Mutations of a minibinder against a Chloroflexota DUF4365 protein

The starting design is an 83-residue minibinder that rests its first helix against a DUF4365 domain-containing protein from a Chloroflexota bacterium, with a loop and a second helix adding contacts alongside. All structures and binding effects described here are computed, not measured.

Target sequence: MADASADRALSFVVEQLAQRDLMLFRPIGTSMEVDLAVRGGDGRYVEVRVRSAADGTRTFEVPRLRDRPNLFIVGVVWDGGAPSESWVLPAHVFDRFADGAPNGPRTLDLDADEAEPLGERLAVYKDRWALIAEFSKFHSTLSDPLALQVPLAMG

Starting binder sequence: GERAARLRSLIEQYQTAKAWLEMLSILFELVTEGKVNKGGEDPDSPRAKRRRARKRRELRRAMREQRRKAARLAREIAEVAGQ

In silico complex, binder last:
């Protein structure tokens, strides 16, 4: 059954990105690994995967992370049914800090680590929509077709 | 007010430059560790080493640009905040 909070999260992210004069596309294919494609003014694109945190948590789960230079994971945190936080995370940043096996579900908990919670460590990504808008201008550095390989075993 | 709006805009730009710096530095670490490689290629081959060296130079250049931008924005924020 479709998750109503997931639909609301996607709508919210579309609204935020549309305010930045970006051309947005919804993929129609059979893969649900990408929720939006964003085309910059120069024709380059960014892939966005939207994750909605469960009520009362600041935790995002990605069933399978495809770590690509042009992929962002955008997490939405809720307070009383309204979006209270948005986290614009490049996929390789998500990958670096998320728990879980490389070929399985990955979880990023912003409240993890009592001494320095990830939410404080990653604070520069909070509400940082311009990162997606500016990414299309940096394509030669980050969107190079060199694929990042996620290690299958970390030890 | 107008001053508050200007300050908010500058802080946003500054934080975006800092986010870029962190993102680029993490990618630099991955490249240095040999975790960004062309599939099937020997990571210790001369070609792979040259590719990584080229990518590291590109990343250093991009990080320098963002550091300069952040420094400029920090100065402008201080100026506006001191008015």
């Amino acid at each position: 059954m479709a998750d109503a909070s997931a639909d609301r999260a996607l709508s919210f992210v579309v609204e935020q990105l549309a305010q930045r004069d970006l051309m947005l596309f919804r993929p129609i294919g059979t893969s649900m690994e990408v929720d939006l494609a964003v085309r910059g003014g120069d024709g380059r694109y960014v892939e966005v995967r939207v994750r909605s945190a469960a009520d009362g948590t600041r935790t995002f789960e990605v069933p399978r992370l495809r770590d690509r230079p042009n992929l962002f994971i955008v997490g939405v945190v809720w307070d009383g049914g309204a979006p209270s936080e948005s986290w614009v995370l490049p996929a390789h940043v998500f990958d670096r800090f998320a728990d879980g096996a490389p070929n399985g579900p990955r979880t990023l908990d912003l409240d993890a680590d009592e001494a320095e919670p990830l939410g404080e460590r990653l604070a520069v990504y909070k509400d940082r929509w311009a990162l997606i808008a500016e990414f299309s201008k940096f394509h030669s550095t980050l969107s190079d077709p060199l694929a990042l390989q996620v290690p299958l075993a970390m030890g | 007010g107008e001053r508050a709006a200007r300050l908010r805009s500058l802080i946003e730009q500054y934080q975006t430059a800092k986010a870029w710096l962190e993102m680029l530095s993490i990618l630099f670490e991955l490249v240095t560790e040999g975790k960004v490689n062309k599939g099937g290629e020997d990571p210790d081959s001369p070609r792979a080493k040259r590719r990584r060296a080229r990518k590291r130079r590109e990343l250093r250049r991009a990080m320098r640009e963002q550091r300069r931008k952040a420094a400029r924005l920090a100065r402008e924020i201080a100026e506006v905040a001191g008015q």

On binder helix 1, A19, W20 and M23 cover a largely hydrophobic target surface that includes P90, V124, Y125, L131, F135 and F138. Helix 2 makes more polar contacts, notably with the target loop around D144.

The first candidate carries N37M, in the binder loop, where asparagine only grazes target L146, A147 and Q149. It performs about as well as the starting design in silico. Methionine merely brushes Q149, suggesting that its hydrophobic surface finds little to cover.

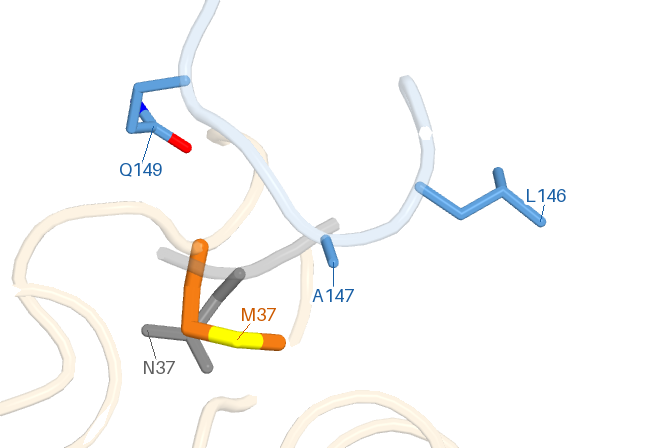
N37M near target L146, A147 and Q149, with the old side chain gray, the new one orange and target residues blue. Dashes in these pictures mark polar contacts in a single prediction; the discussion ignores those that don't recur across predictions.

N37L replaces the same lightly engaged asparagine with leucine. The computed result is essentially unchanged. Leucine just reaches target A147, so this position appears peripheral to the interface.

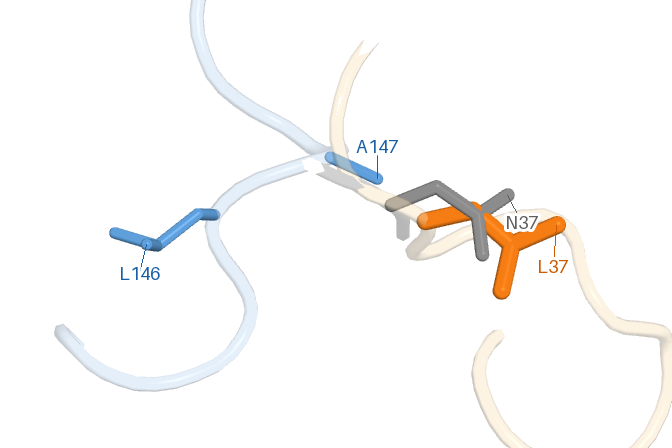
N37L beside target L146 and A147.

Q15V alters a helix 1 glutamine that lies against target R128. This candidate is level with the starting design in silico. Valine keeps the contact, which probably does not depend on the glutamine amide.

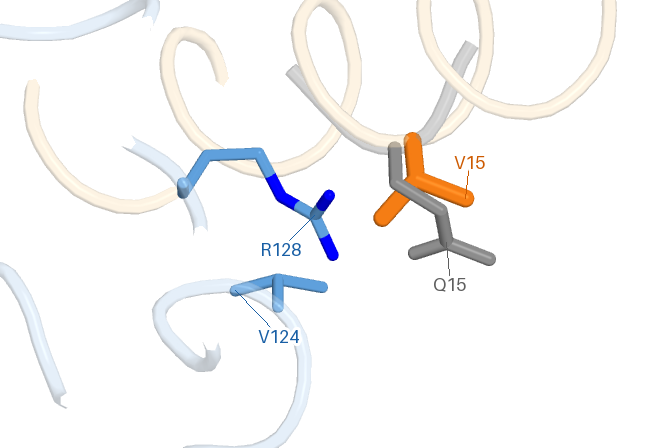
Q15V with target V124 and R128.

A19Y puts an aromatic ring on helix 1 where alanine nestles against target V124, Y125 and L131. It underperforms severely in silico. No reliable bound arrangement emerges, plausibly because a space suited to a methyl group cannot hold tyrosine.

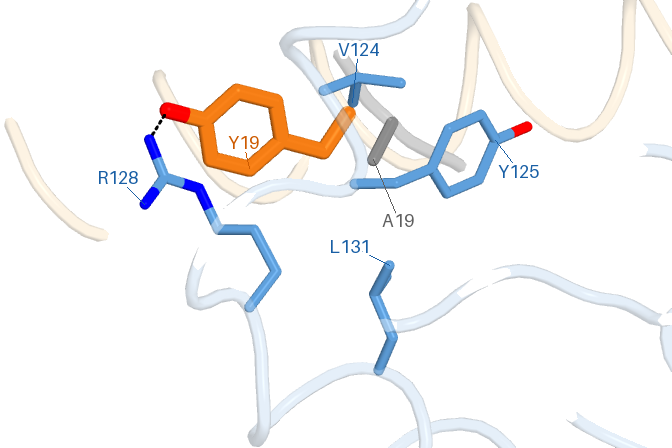
A19Y among target V124, Y125, R128 and L131.

K35S shortens a binder loop lysine that skims target Q149 and P151. The prediction hardly moves, and the starting design remains the current lead. Serine makes no lasting target contact, implying that the lysine contributes little.

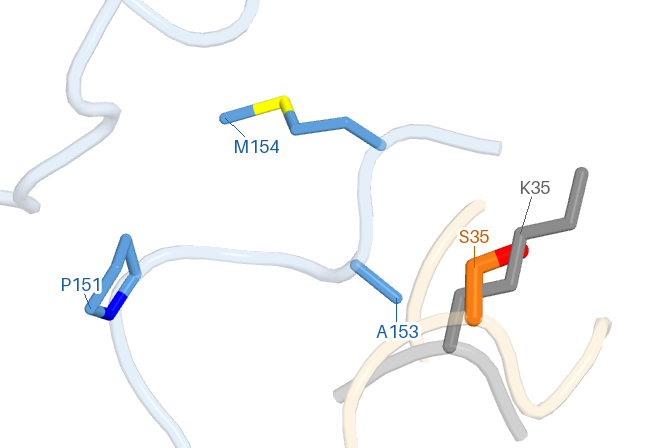
K35S near target P151, A153 and M154.

K55I replaces a helix 2 lysine that forms a salt bridge with target D144 and a hydrogen bond to the backbone of target T141. It outperforms the starting design by a wide margin in silico and becomes the current lead. Isoleucine packs against target T141 and L142. Elsewhere, binder M23 gains contact with target F72 and F135, and binder E22 gains a hydrogen bond to target Y125. Nonpolar packing may suit this target loop better than a charge that is costly to shield from water, and it may also seat helix 1 more favorably.

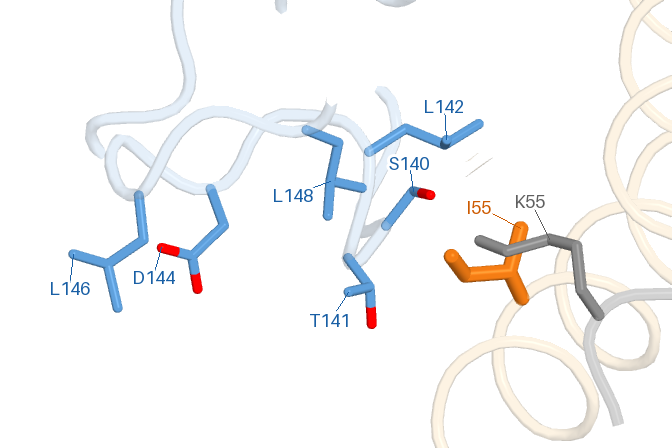
K55I against the target loop, including T141, L142 and D144.

On the K55I lead, A19L enlarges the alanine that contacts target V124 and Y125. The candidate underperforms heavily in silico. Leucine also reaches target R128 and L131, but binder E12 loses its salt bridge to R128 and binder E22 its hydrogen bond to Y125. The added bulk seems to disturb neighboring interactions worth more than the new packing.

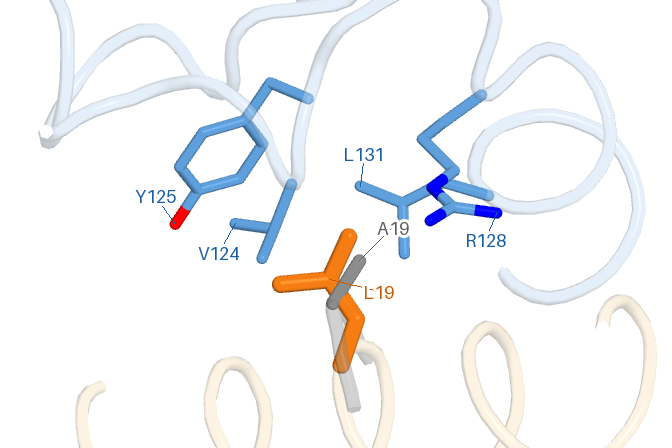
A19L among target V124, Y125, R128 and L131.

A19T gives the same alanine, beside target V124 and Y125, a modest polar branch. In silico, it falls far below the current lead. Threonine hydrogen-bonds to target R128 and the backbone of target V124, yet the same bonds from binder E12 and E22 disappear. Even a small enlargement may crowd this site.

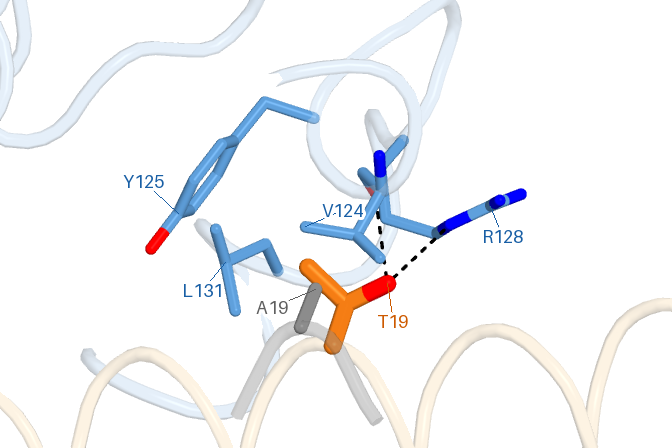
A19T with target V124, Y125, R128 and L131.

T16G removes a helix 1 side chain that rests on target A130. It underperforms the current lead in silico. Glycine has only a faint contact with target R128, and binder A19 loses touch with target Y125. Lost packing and glycine's tendency to loosen helices could both contribute.

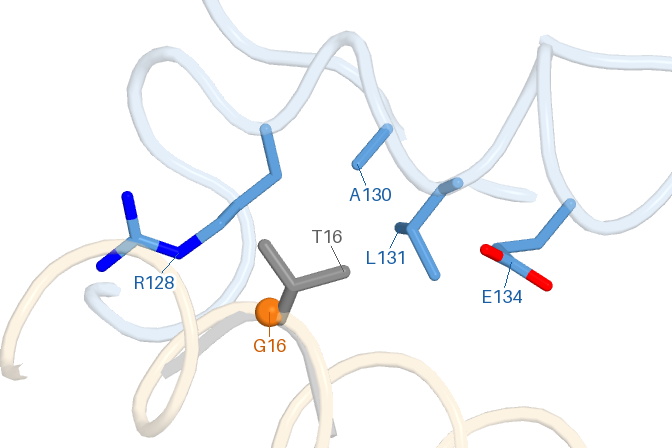
T16G near target R128, A130, L131 and E134.

A19Y, now in the K55I background, again replaces the alanine next to target V124 and Y125. The candidate underperforms greatly in silico. Its placement on the target is uncertain, consistent with too little room for the ring.

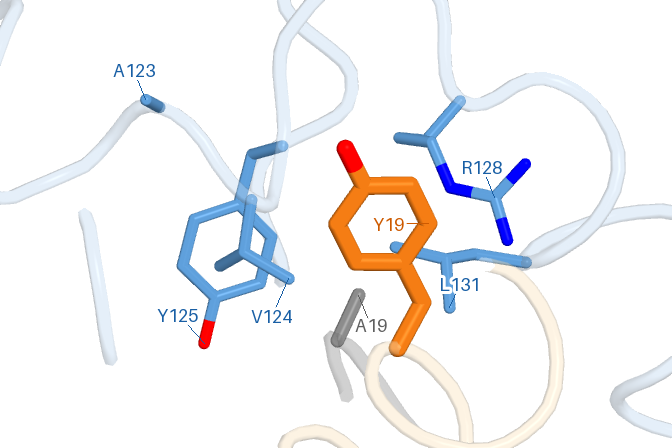
A19Y with target A123, V124, Y125, R128 and L131.

E12I exchanges the helix 1 glutamate paired with target R128 for a hydrophobic residue. The current lead outperforms it in silico. Isoleucine scarcely reaches the arginine and cannot complement its charge, making the lost salt bridge the likely cause.

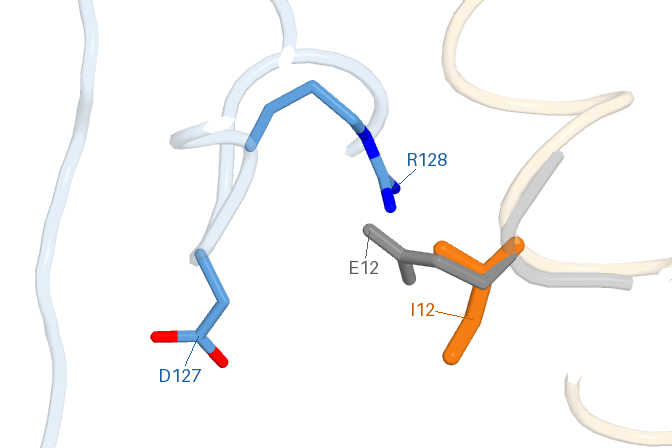
E12I beside target D127 and R128.

A19D introduces a negative charge where alanine meets target V124 and Y125. It underperforms by a large margin in silico, with no dependable bound pose. Aspartate is larger than alanine, like the other replacements here, and burying its charge probably adds a further penalty.

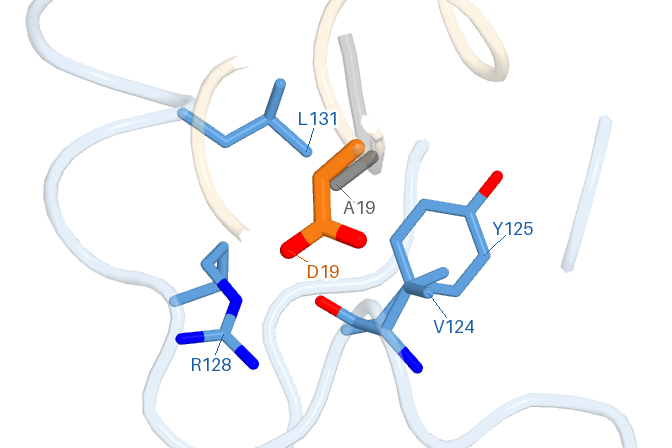
A19D laid onto the earlier design's pose, with target V124, Y125, R128 and L131.

E58L changes a helix 2 glutamate that, in the current lead, hydrogen-bonds to target S140 and T141. This candidate underperforms in silico. Leucine only brushes target T141 and L142, and binder I55 loses its packing on both. The glutamate's polar bonds may hold this target loop against the helix.

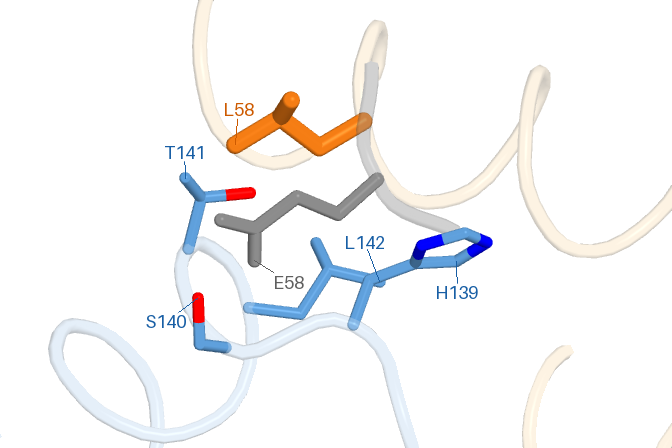
E58L near target H139, S140, T141 and L142.

I55Y replaces the helix 2 isoleucine lying against target T141 and L142. It outperforms the current lead in silico and takes its place. The binder shifts, bringing tyrosine onto target D144, while binder R51 and R54 form salt bridges with that aspartate. Binder M23 and L27 lose contact with target H92. The gain may come from keeping an uncharged packing residue at position 55 while nearby arginines satisfy the target's charge.

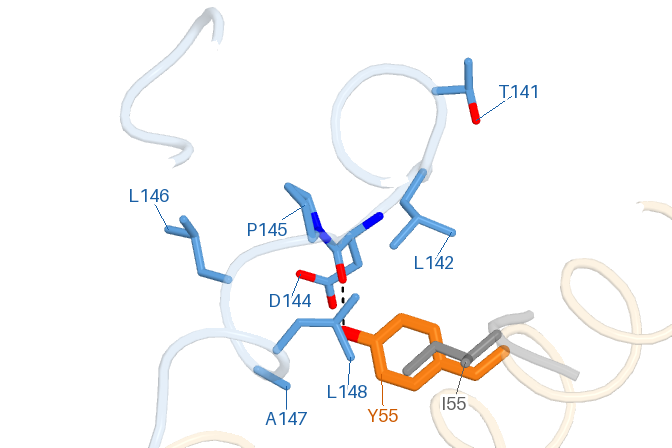
I55Y along the target loop, including T141, L142, D144, P145 and L146.

W20F, added to the Y55 lead, trims the helix 1 tryptophan that covers target L131, E134, F135 and F138. The candidate outperforms that lead in silico and is carried forward. Phenylalanine keeps all these partners, binder M23 regains its packing and backbone hydrogen bond with target H92, and binder I26 reaches target R96. The smaller ring probably lets the helix settle more closely.

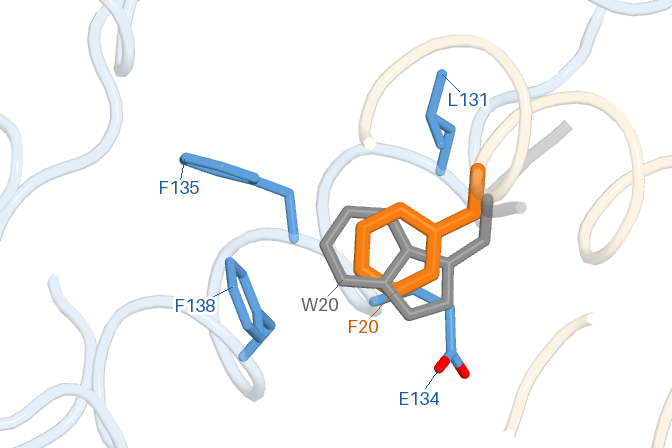
W20F against target L131, E134, F135 and F138.

E58K reverses the charge of the helix 2 glutamate, which now contacts target L142 and hydrogen-bonds to the side chain and backbone of target S143. In silico, it underperforms the current lead. Lysine makes only glancing contact with target T141 and D144, and binder Y55 loses its hydrogen bond to target P145 and its packing on target L146. Like leucine, lysine has no side-chain hydrogen-bond acceptor, which this loop seems to need.

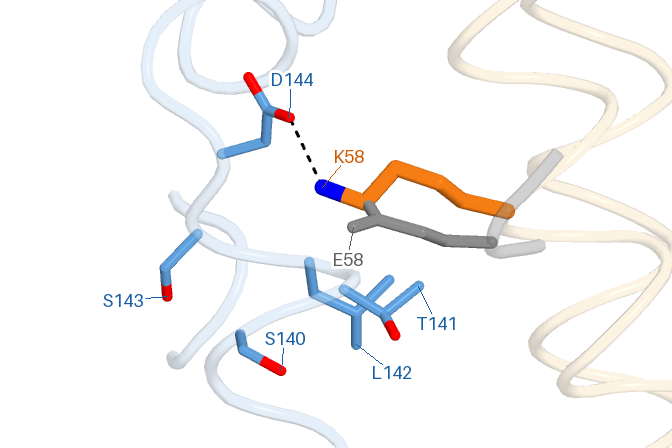
E58K beside target residues S140 through D144.

E12D shortens the helix 1 glutamate that forms a salt bridge with target R128. It roughly matches the current lead in silico and is not adopted. Aspartate preserves the bridge, suggesting that charge matters more here than length.

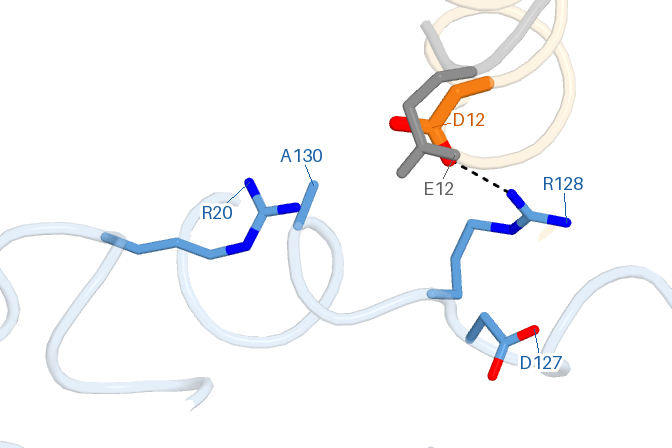
E12D with target R20, D127, R128 and A130.

The best design overall carries W20F and K55Y, the latter reached by way of isoleucine. It far outperforms the starting design in silico, and its interface is predicted with confidence.

Final binder sequence: GERAARLRSLIEQYQTAKAFLEMLSILFELVTEGKVNKGGEDPDSPRAKRRRARYRRELRRAMREQRRKAARLAREIAEVAGQ

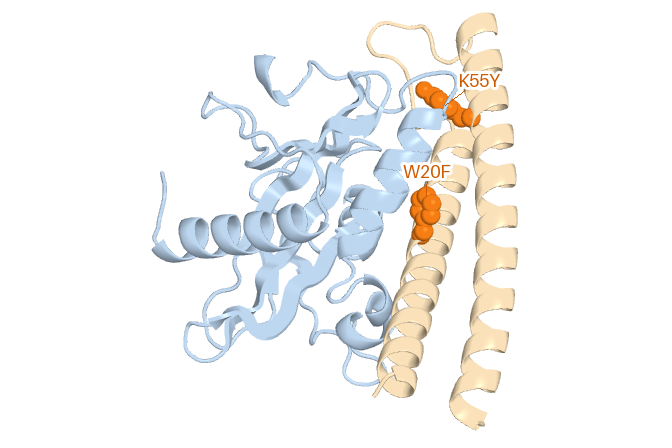
The final complex, with the target pale blue, the binder pale orange and the W20F and K55Y side chains as orange spheres.

Against this target, the predictions favor a closely fitted hydrophobic face on binder helix 1: alanine at 19 against target V124, Y125 and L131, and phenylalanine over tryptophan at 20 against target F135 and F138. Binder M23 also packs extensively, although no candidate varies it. Beside this face, they favor an acidic residue at binder position 12 for target R128, and threonine over glycine at 16.

On binder helix 2, they favor an uncharged packing residue at 55, with tyrosine the best of those tried, and glutamate at 58 to hydrogen-bond with the target loop. The mutations tried at binder positions 15, 35 and 37 make little predicted difference. The predictions argue against removing the carboxylates at 12 and 58, and most strongly against enlarging the alanine at 19, even when doing so adds contacts.